User: The target is a pyridoxamine 5'-phosphate oxidase-like protein from Microbacteriaceae, and the binder is a nanobody.

Target: MSDVESDPVALLTEEDCWALLERGALGRLAVAVDGVVDLYPVNYAVDRRRILFKTNPGTKLAALTVNRHVAFEIDGTDEQSAWSVVVKGEARPLETMAEQFDAERLPIVSWLPTAKSRVVVLVPTSVSGRGFLRGEEPDAAWY

Starting nanobody: DVQLQASGGGSVQAGGSLRLSCVASQNLSRFYLLGWYRQVPGSQRERVALIIAGVIIYAGSVEGRFTISRDNAKNSIYLQMNNLKPEDSAVYYCRAAGRENYWGQGTQVTVSS

Computed backbone of the complex, before any changes:
């Protein structure tokens, strides 16, 4: 039976990844079209292990998040270390009135109080997380 | 090489408190992850509390009752356990991860009803 201490040092469990995601509010969404990758900062919320964010209608981001496979990333640092979490999955706008009503209760930031925004959901297909040491000048034995 | 020495376990009645300690043989700044896990016989080891680059994460079953902390000057990691329940009974292991992953030897916590 494998356990956490026998895995490669850099891996976080899926539970840890979601705990980190639930504490955050800003991430980076990557979308690829015809081999070109665009990267968008988005404010987000977590609901039932899905990532939700708002888009403004008519923007490139709103157009690119209709039934498209995407990657979403968050990270954090302190003086000695860093971590990152990547979620891959499919992004789509919320489609049903029940979904839209439920999303109105989530703490997703609205940038324009008079503008009608759309909520996009990222339904995950994978979640992975890694930890890193930073800071100290490496000695020659590490290269 | 890093050694982790866990201590502070024991027997306590439900509702009681214990404080676990874990002393590292090296500076804690060498690790991006410090934590406490627990295991009952026949089950997988489960996360109790982690510090990852300054972010603290608790298992839902212990949030509000347990507090993880560190003292860099003493190279020590602590787990303050309050309002203990019989389901908290387990061997508790400390963990430190950096370039390599290190575990303490474990300390038994037994909570009687």
């Amino acid at each position: 039976m494998s356990d956490v201490e026998s895995d490669p040092v850099a891996l976080l469990t899926e539970e840890d990844c979601w705990a980190l995601l639930e504490r955050g509010a800003l991430g980076r969404l990557a979308v690829a079209v015809d081999g070109v990758v665009d990267l968008y900062p988005v404010n987000y919320a977590v609901d039932r292990r899905r990532i939700l964010f708002k888009t403004n209608p008519g923007t490139k981001l709103a157009a690119l998040t209709v039934n498209r496979h995407v990657a979403f990333e968050i990270d954090g640092t302190d003086e000695q270390s860093a971590w990152s979490v990547v979620v891959k999955g499919e992004a789509r706008p919320l489609e049903t009135m029940a979904e839209q009503f439920d999303a109105e209760r989530l703490p997703i930031v609205s940038w324009l109080p008079t503008a009608k925004s759309r909520v996009v959901v990222l339904v995950p297909t994978s979640v992975s997380g890694r930890g890193f040491l930073r800071g100290e000048e490496p000695d020659a034995a590490w290269y | 090489d890093v050694q982790l020495q866990a201590s502070g376990g024991g027997s306590v009645q439900a509702g009681g408190s214990l404080r676990l300690s874990c002393v590292a043989s090296q500076n804690l700044s060498r690790f991006y992850l410090l934590g406490w896990y627990r295991q009952v016989p026949g089950s997988q080891r489960e996360r109790v509390a982690l510090i990852i680059a300054g972010v603290i994460i608790y298992a839902g079953s212990v949030e509000g009752r347990f507090t993880i902390s560190r003292d860099n000057a003493k190279n020590s990691i602590y787990l303050q356990m309050n309002n203990l329940k019989p389901e908290d009974s387990a061997v508790y292991y400390c963990r430190a991860a950096g370039r390599e992953n290190y575990w303490g030897q474990g300390t038994q916590v037994t909570v009687s009803s």

Where do they meet?

Expert: The target's site spans a helix bearing D16, A19, L20 and R23, strands bearing S81, W83 and G131 to L133, and a loop around A10. Nanobody CDR2 residues I52, V55 and I57 gather around target L20, while CDR1 residue Y32 rests on G131. Numbering is sequential along each chain. All structures and outcomes here come from computation rather than experiment.

User: What do F31D, A53K and R99Y do to the nanobody?

Expert: This variant is predicted to bind more weakly. Originally, F31 grazes target L133, A53 sits against S81 and A82, and R99 in CDR3 meets W142. The variant has no reliable modelled pose, and the three effects cannot be separated.

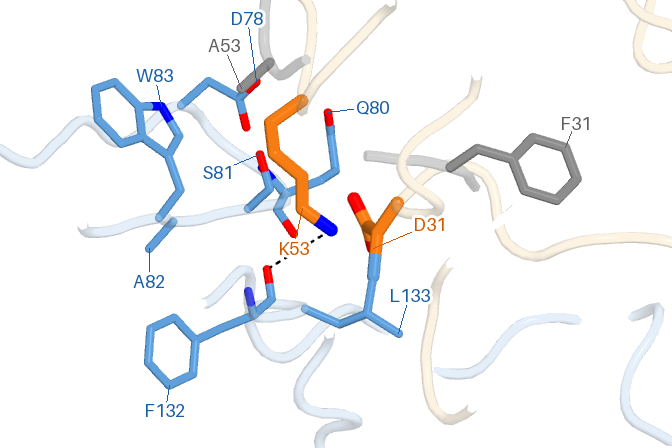
A53K and F31D near target S81, A82 and L133, with old side chains gray, new ones orange and target residues blue. Each close-up shows one of several predicted models, with close polar atoms joined by dashes; the text goes by what most predictions agree on, which may be fewer bonds.

User: What about A53S?

Expert: It is predicted to bind more tightly and becomes the running best. Serine keeps alanine's contact with target S81 and adds a hydrogen bond to it, although the A82 contact and binder G54's backbone bond to target D78 disappear. A small hydroxyl probably suits this polar spot.

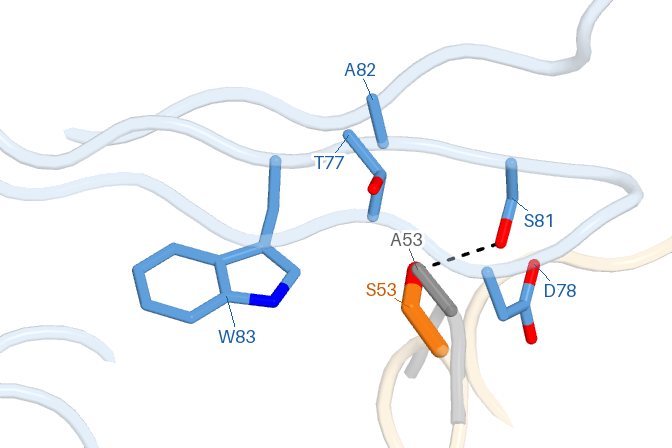
A53S beside target D78, S81 and A82.

User: And I52F?

Expert: That is predicted to destabilize the complex greatly. Isoleucine nestles against target L20 and W83, whereas phenylalanine leaves no dependable pose. Both are hydrophobic, so the ring may simply be too bulky.

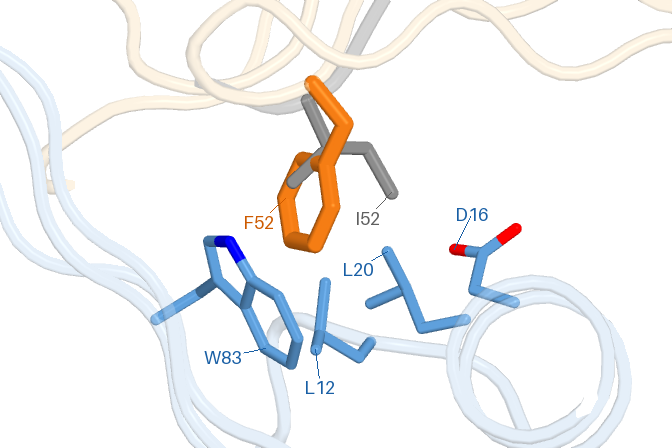
I52F with target L12, D16, L20 and W83.

User: How does S29L fare?

Expert: Predicted binding is essentially unchanged, so serine stays. In CDR1, it only skims target Q80 and L133. Leucine leans on Q80, and binder G54 regains its bond to D78, without evident benefit.

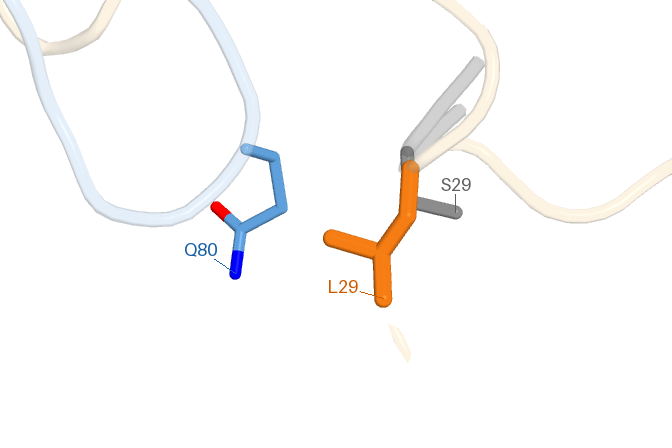
S29L beside target Q80.

User: What happens with R30L?

Expert: The variant is predicted to bind more weakly. Either side chain at this CDR1 position only brushes target L133, so the contacts do not explain the loss.

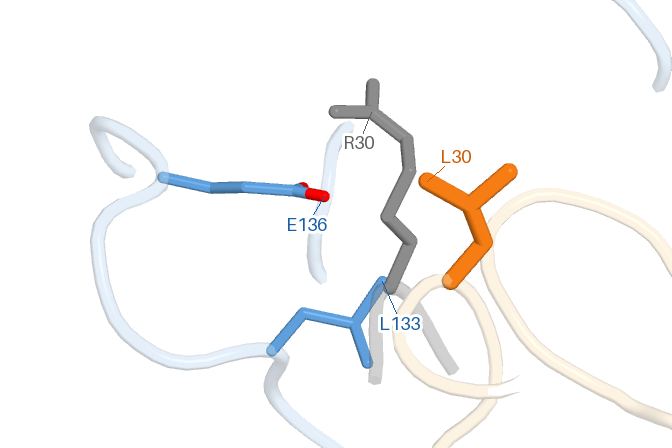
R30L near target L133 and E136.

User: And S53N?

Expert: It is predicted to bind far more weakly. Serine hydrogen-bonds to target S81, but with asparagine the nanobody cannot be placed confidently. Asparagine can also form hydrogen bonds, which suggests that size is the constraint here.

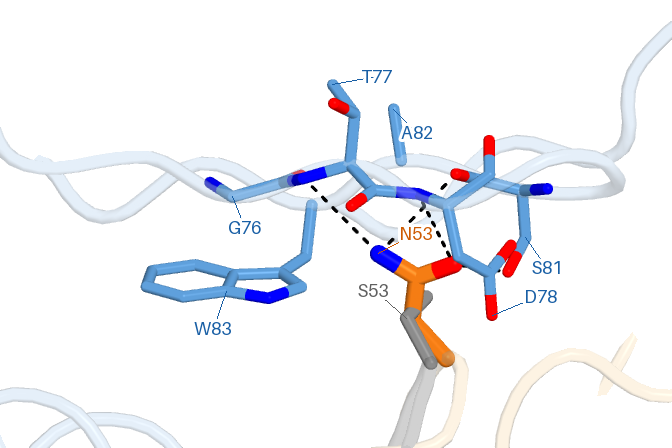
S53N among target T77, D78, S81 and W83.

User: What about Y32N, I52V and I56D together?

Expert: They are predicted to destabilize the complex severely. In the running best, Y32 lies on target G131 and F132 and bonds to A10's backbone, I52 meets L20 and W83, and I56's backbone bonds to R23. No trustworthy pose emerges afterward. Each change removes nonpolar surface, a plausible cause, but none can be singled out.

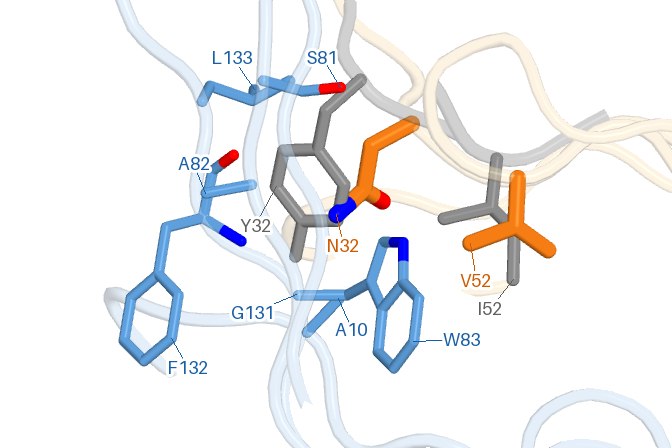
Y32N and I52V near target A10, W83, G131 and F132.

User: What does Y32L do?

Expert: It is predicted to bind much more tightly, and joins A53S in the running best. Leucine gives up tyrosine's hydrogen bond and fits against target A10, G131 and L133. Binder L33 now reaches target L12 and D16, and G54 bonds to D78 again. A smaller hydrophobic side chain may let the neighboring residues settle closer.

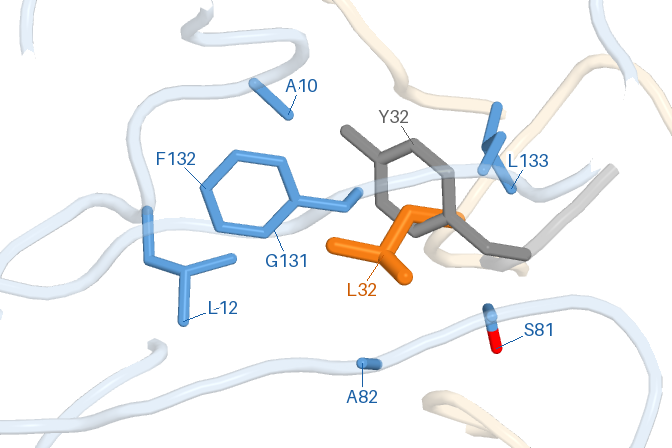
Y32L with target A10, L12, G131 and L133.

User: How about I57V, R95K and R99F?

Expert: This variant is predicted to bind far more weakly. V57 loses isoleucine's contact with target L20. In CDR3, R95 forms a salt bridge with target D16, which the shorter lysine hardly reaches. F99 engages target P8, D7 and L133, where arginine only skirts the loop, but binder L33 loses L12 and I52 loses W83. The lost bridge and packing probably outweigh the gains, though no change is isolated.

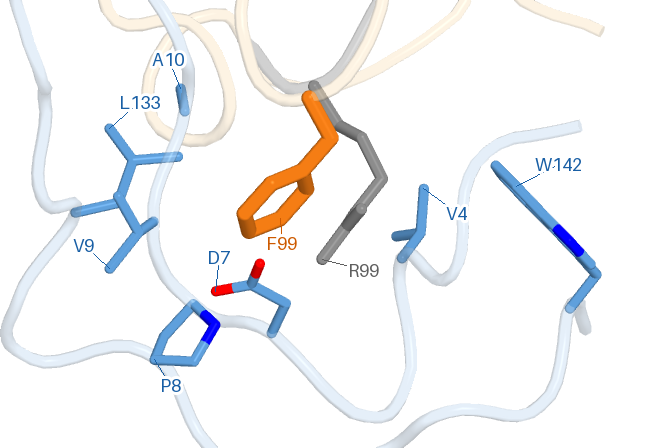
R99F near target D7, P8 and L133.

User: And S29L, V55W and G98Y?

Expert: Together they are predicted to stabilize the complex, and all three enter the running best. Where V55 touches target R23, tryptophan also covers L20, G24 and W83. G98 makes little contact, while tyrosine lies against target A10, F132 and L133 and bonds to L133's backbone. Position 29 remains peripheral, so the broad aromatic rings are the likelier contributors.

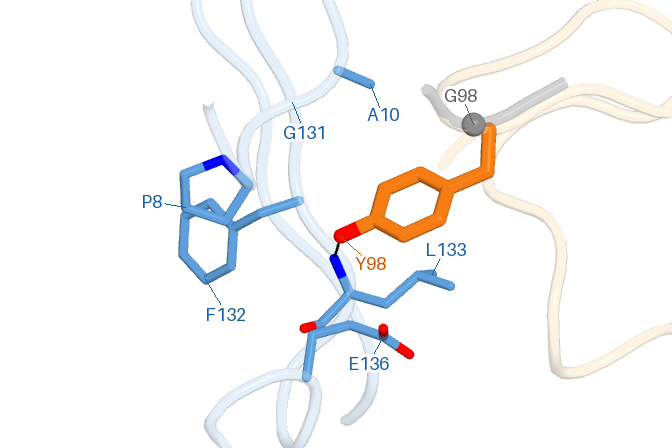
G98Y beside target A10, F132 and L133.

User: What does Y98D do?

Expert: It is predicted to bind more weakly. Aspartate merely grazes target A10, giving up tyrosine's packing and hydrogen bond. A short, charged side chain seems poorly matched to this nonpolar patch.

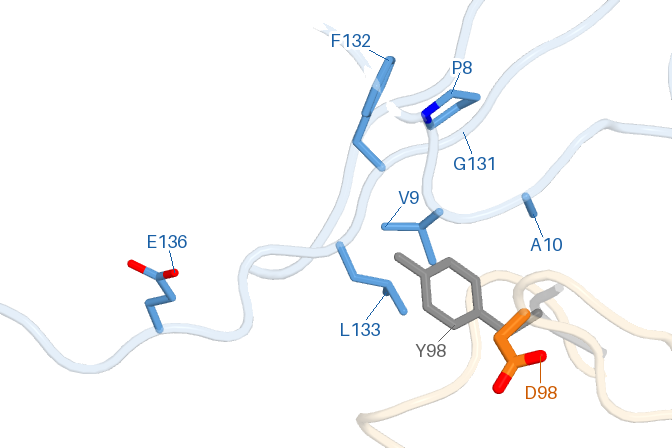
Y98D near target A10, F132, L133 and E136.

User: What about L32I, L33V and I57L?

Expert: These are predicted to destabilize the complex. Position 32 shifts from target G131 toward F132, V33 largely withdraws from L12 and D16, and L57 keeps isoleucine's helix contacts. Binder Y98 also loses its F132 contact and hydrogen bond. All three stay hydrophobic, so length and branching probably matter.

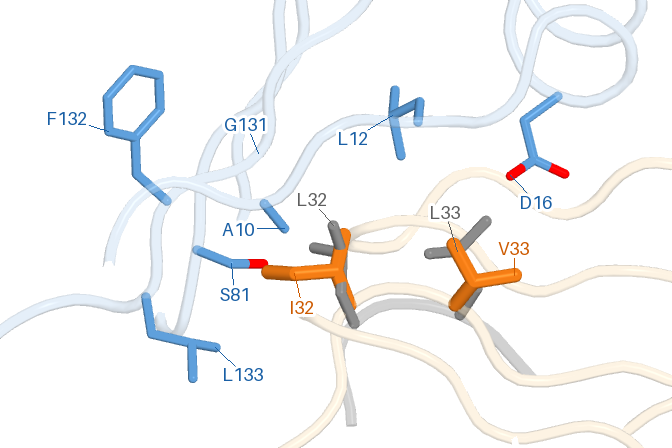
L32I and L33V with target L12, D16, G131 and F132.

User: And Y98F?

Expert: Predicted binding stays about level, and tyrosine is retained. Phenylalanine covers the same target residues, A10, F132 and L133, without the hydrogen bond. Alongside Y98D, this suggests that the ring matters more than the hydroxyl.

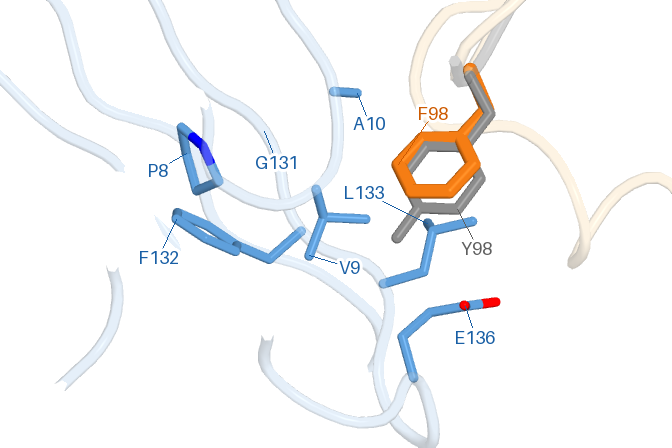
Y98F beside target A10, F132 and L133.

User: What does R30L do in the present running best?

Expert: It is predicted to bind about as tightly, and arginine stays. Both residues again only skim target L133. The earlier penalty seems to depend on the surrounding sequence, for reasons the contacts do not reveal.

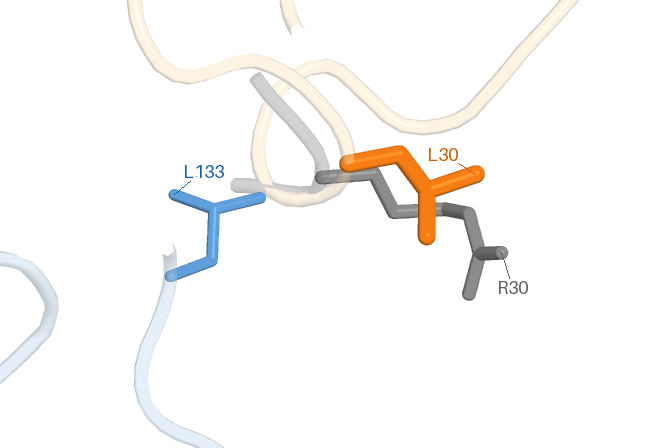
R30L near target L133.

User: How does L32T fare?

Expert: It is predicted to destabilize the complex greatly. Threonine keeps target L133 but trades G131 for F132, and binder Y98 loses its hydrogen bond. Since that bond appears dispensable, threonine's smaller, more polar side chain is a likelier cause. Like isoleucine, it also branches close to the backbone, which may fit poorly.

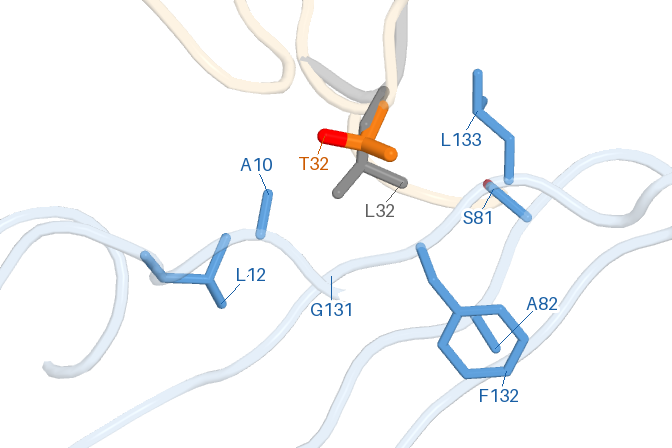
L32T with target G131, F132 and L133.

User: What about L32Y, I52V and W55F?

Expert: The variant is predicted to bind more weakly and is set aside. Y32 loses target L133, and F55 meets G76 and W83 but gives up L20, R23 and G24. V52 adds target L12 and a backbone bond to W83, and framework R47 gains a salt bridge with D16. Those gains apparently fail to offset the lost packing, though the individual effects are unresolved.

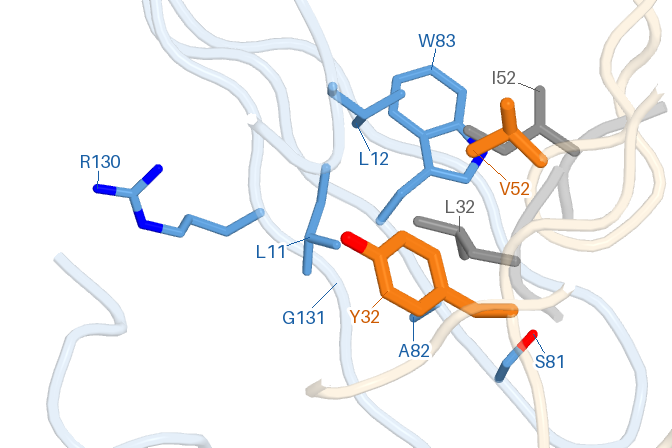
L32Y and I52V near target L12, W83 and G131.

User: Which design is best overall, and what does this target want?

Expert: The best carries S29L, Y32L, A53S, V55W and G98Y. It is predicted to bind much more tightly than the start, with a confidently modelled interface.

Final nanobody: DVQLQASGGGSVQAGGSLRLSCVASQNLLRFLLLGWYRQVPGSQRERVALIISGWIIYAGSVEGRFTISRDNAKNSIYLQMNNLKPEDSAVYYCRAAYRENYWGQGTQVTVSS

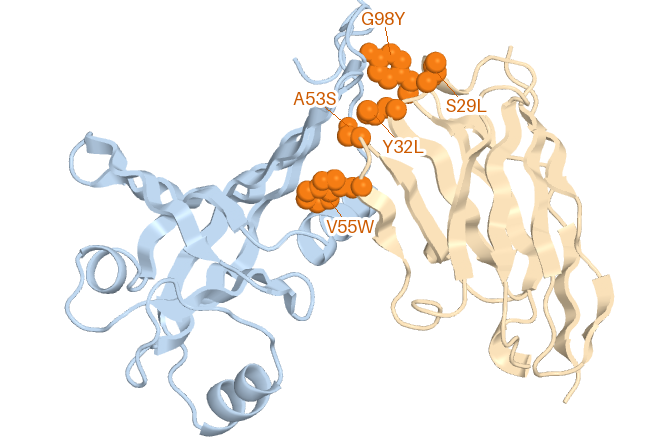
The whole final complex, with the target pale blue, the binder pale orange and side chains that differ from the start as orange spheres.

The predictions favor closely fitted hydrophobic side chains. In CDR1, that means leucine at 32 against target G131 and L133, and probably leucine at 33 against L12 and D16. In CDR2, I52, W55 and I57 surround target L20, although support for the last two comes from combined changes. In CDR3, an aromatic ring at 98 covers target A10, F132 and L133.

Around this packing, the favored design has a small serine at 53 bonding to target S81, arginine at 95 pairing with D16, and backbone bonds from G54 and I56 to target D78 and R23. The predictions argue against larger residues at 52 or 53, threonine or tyrosine at 32, and aspartate at 98, and more tentatively against combinations that trade established contacts for new ones.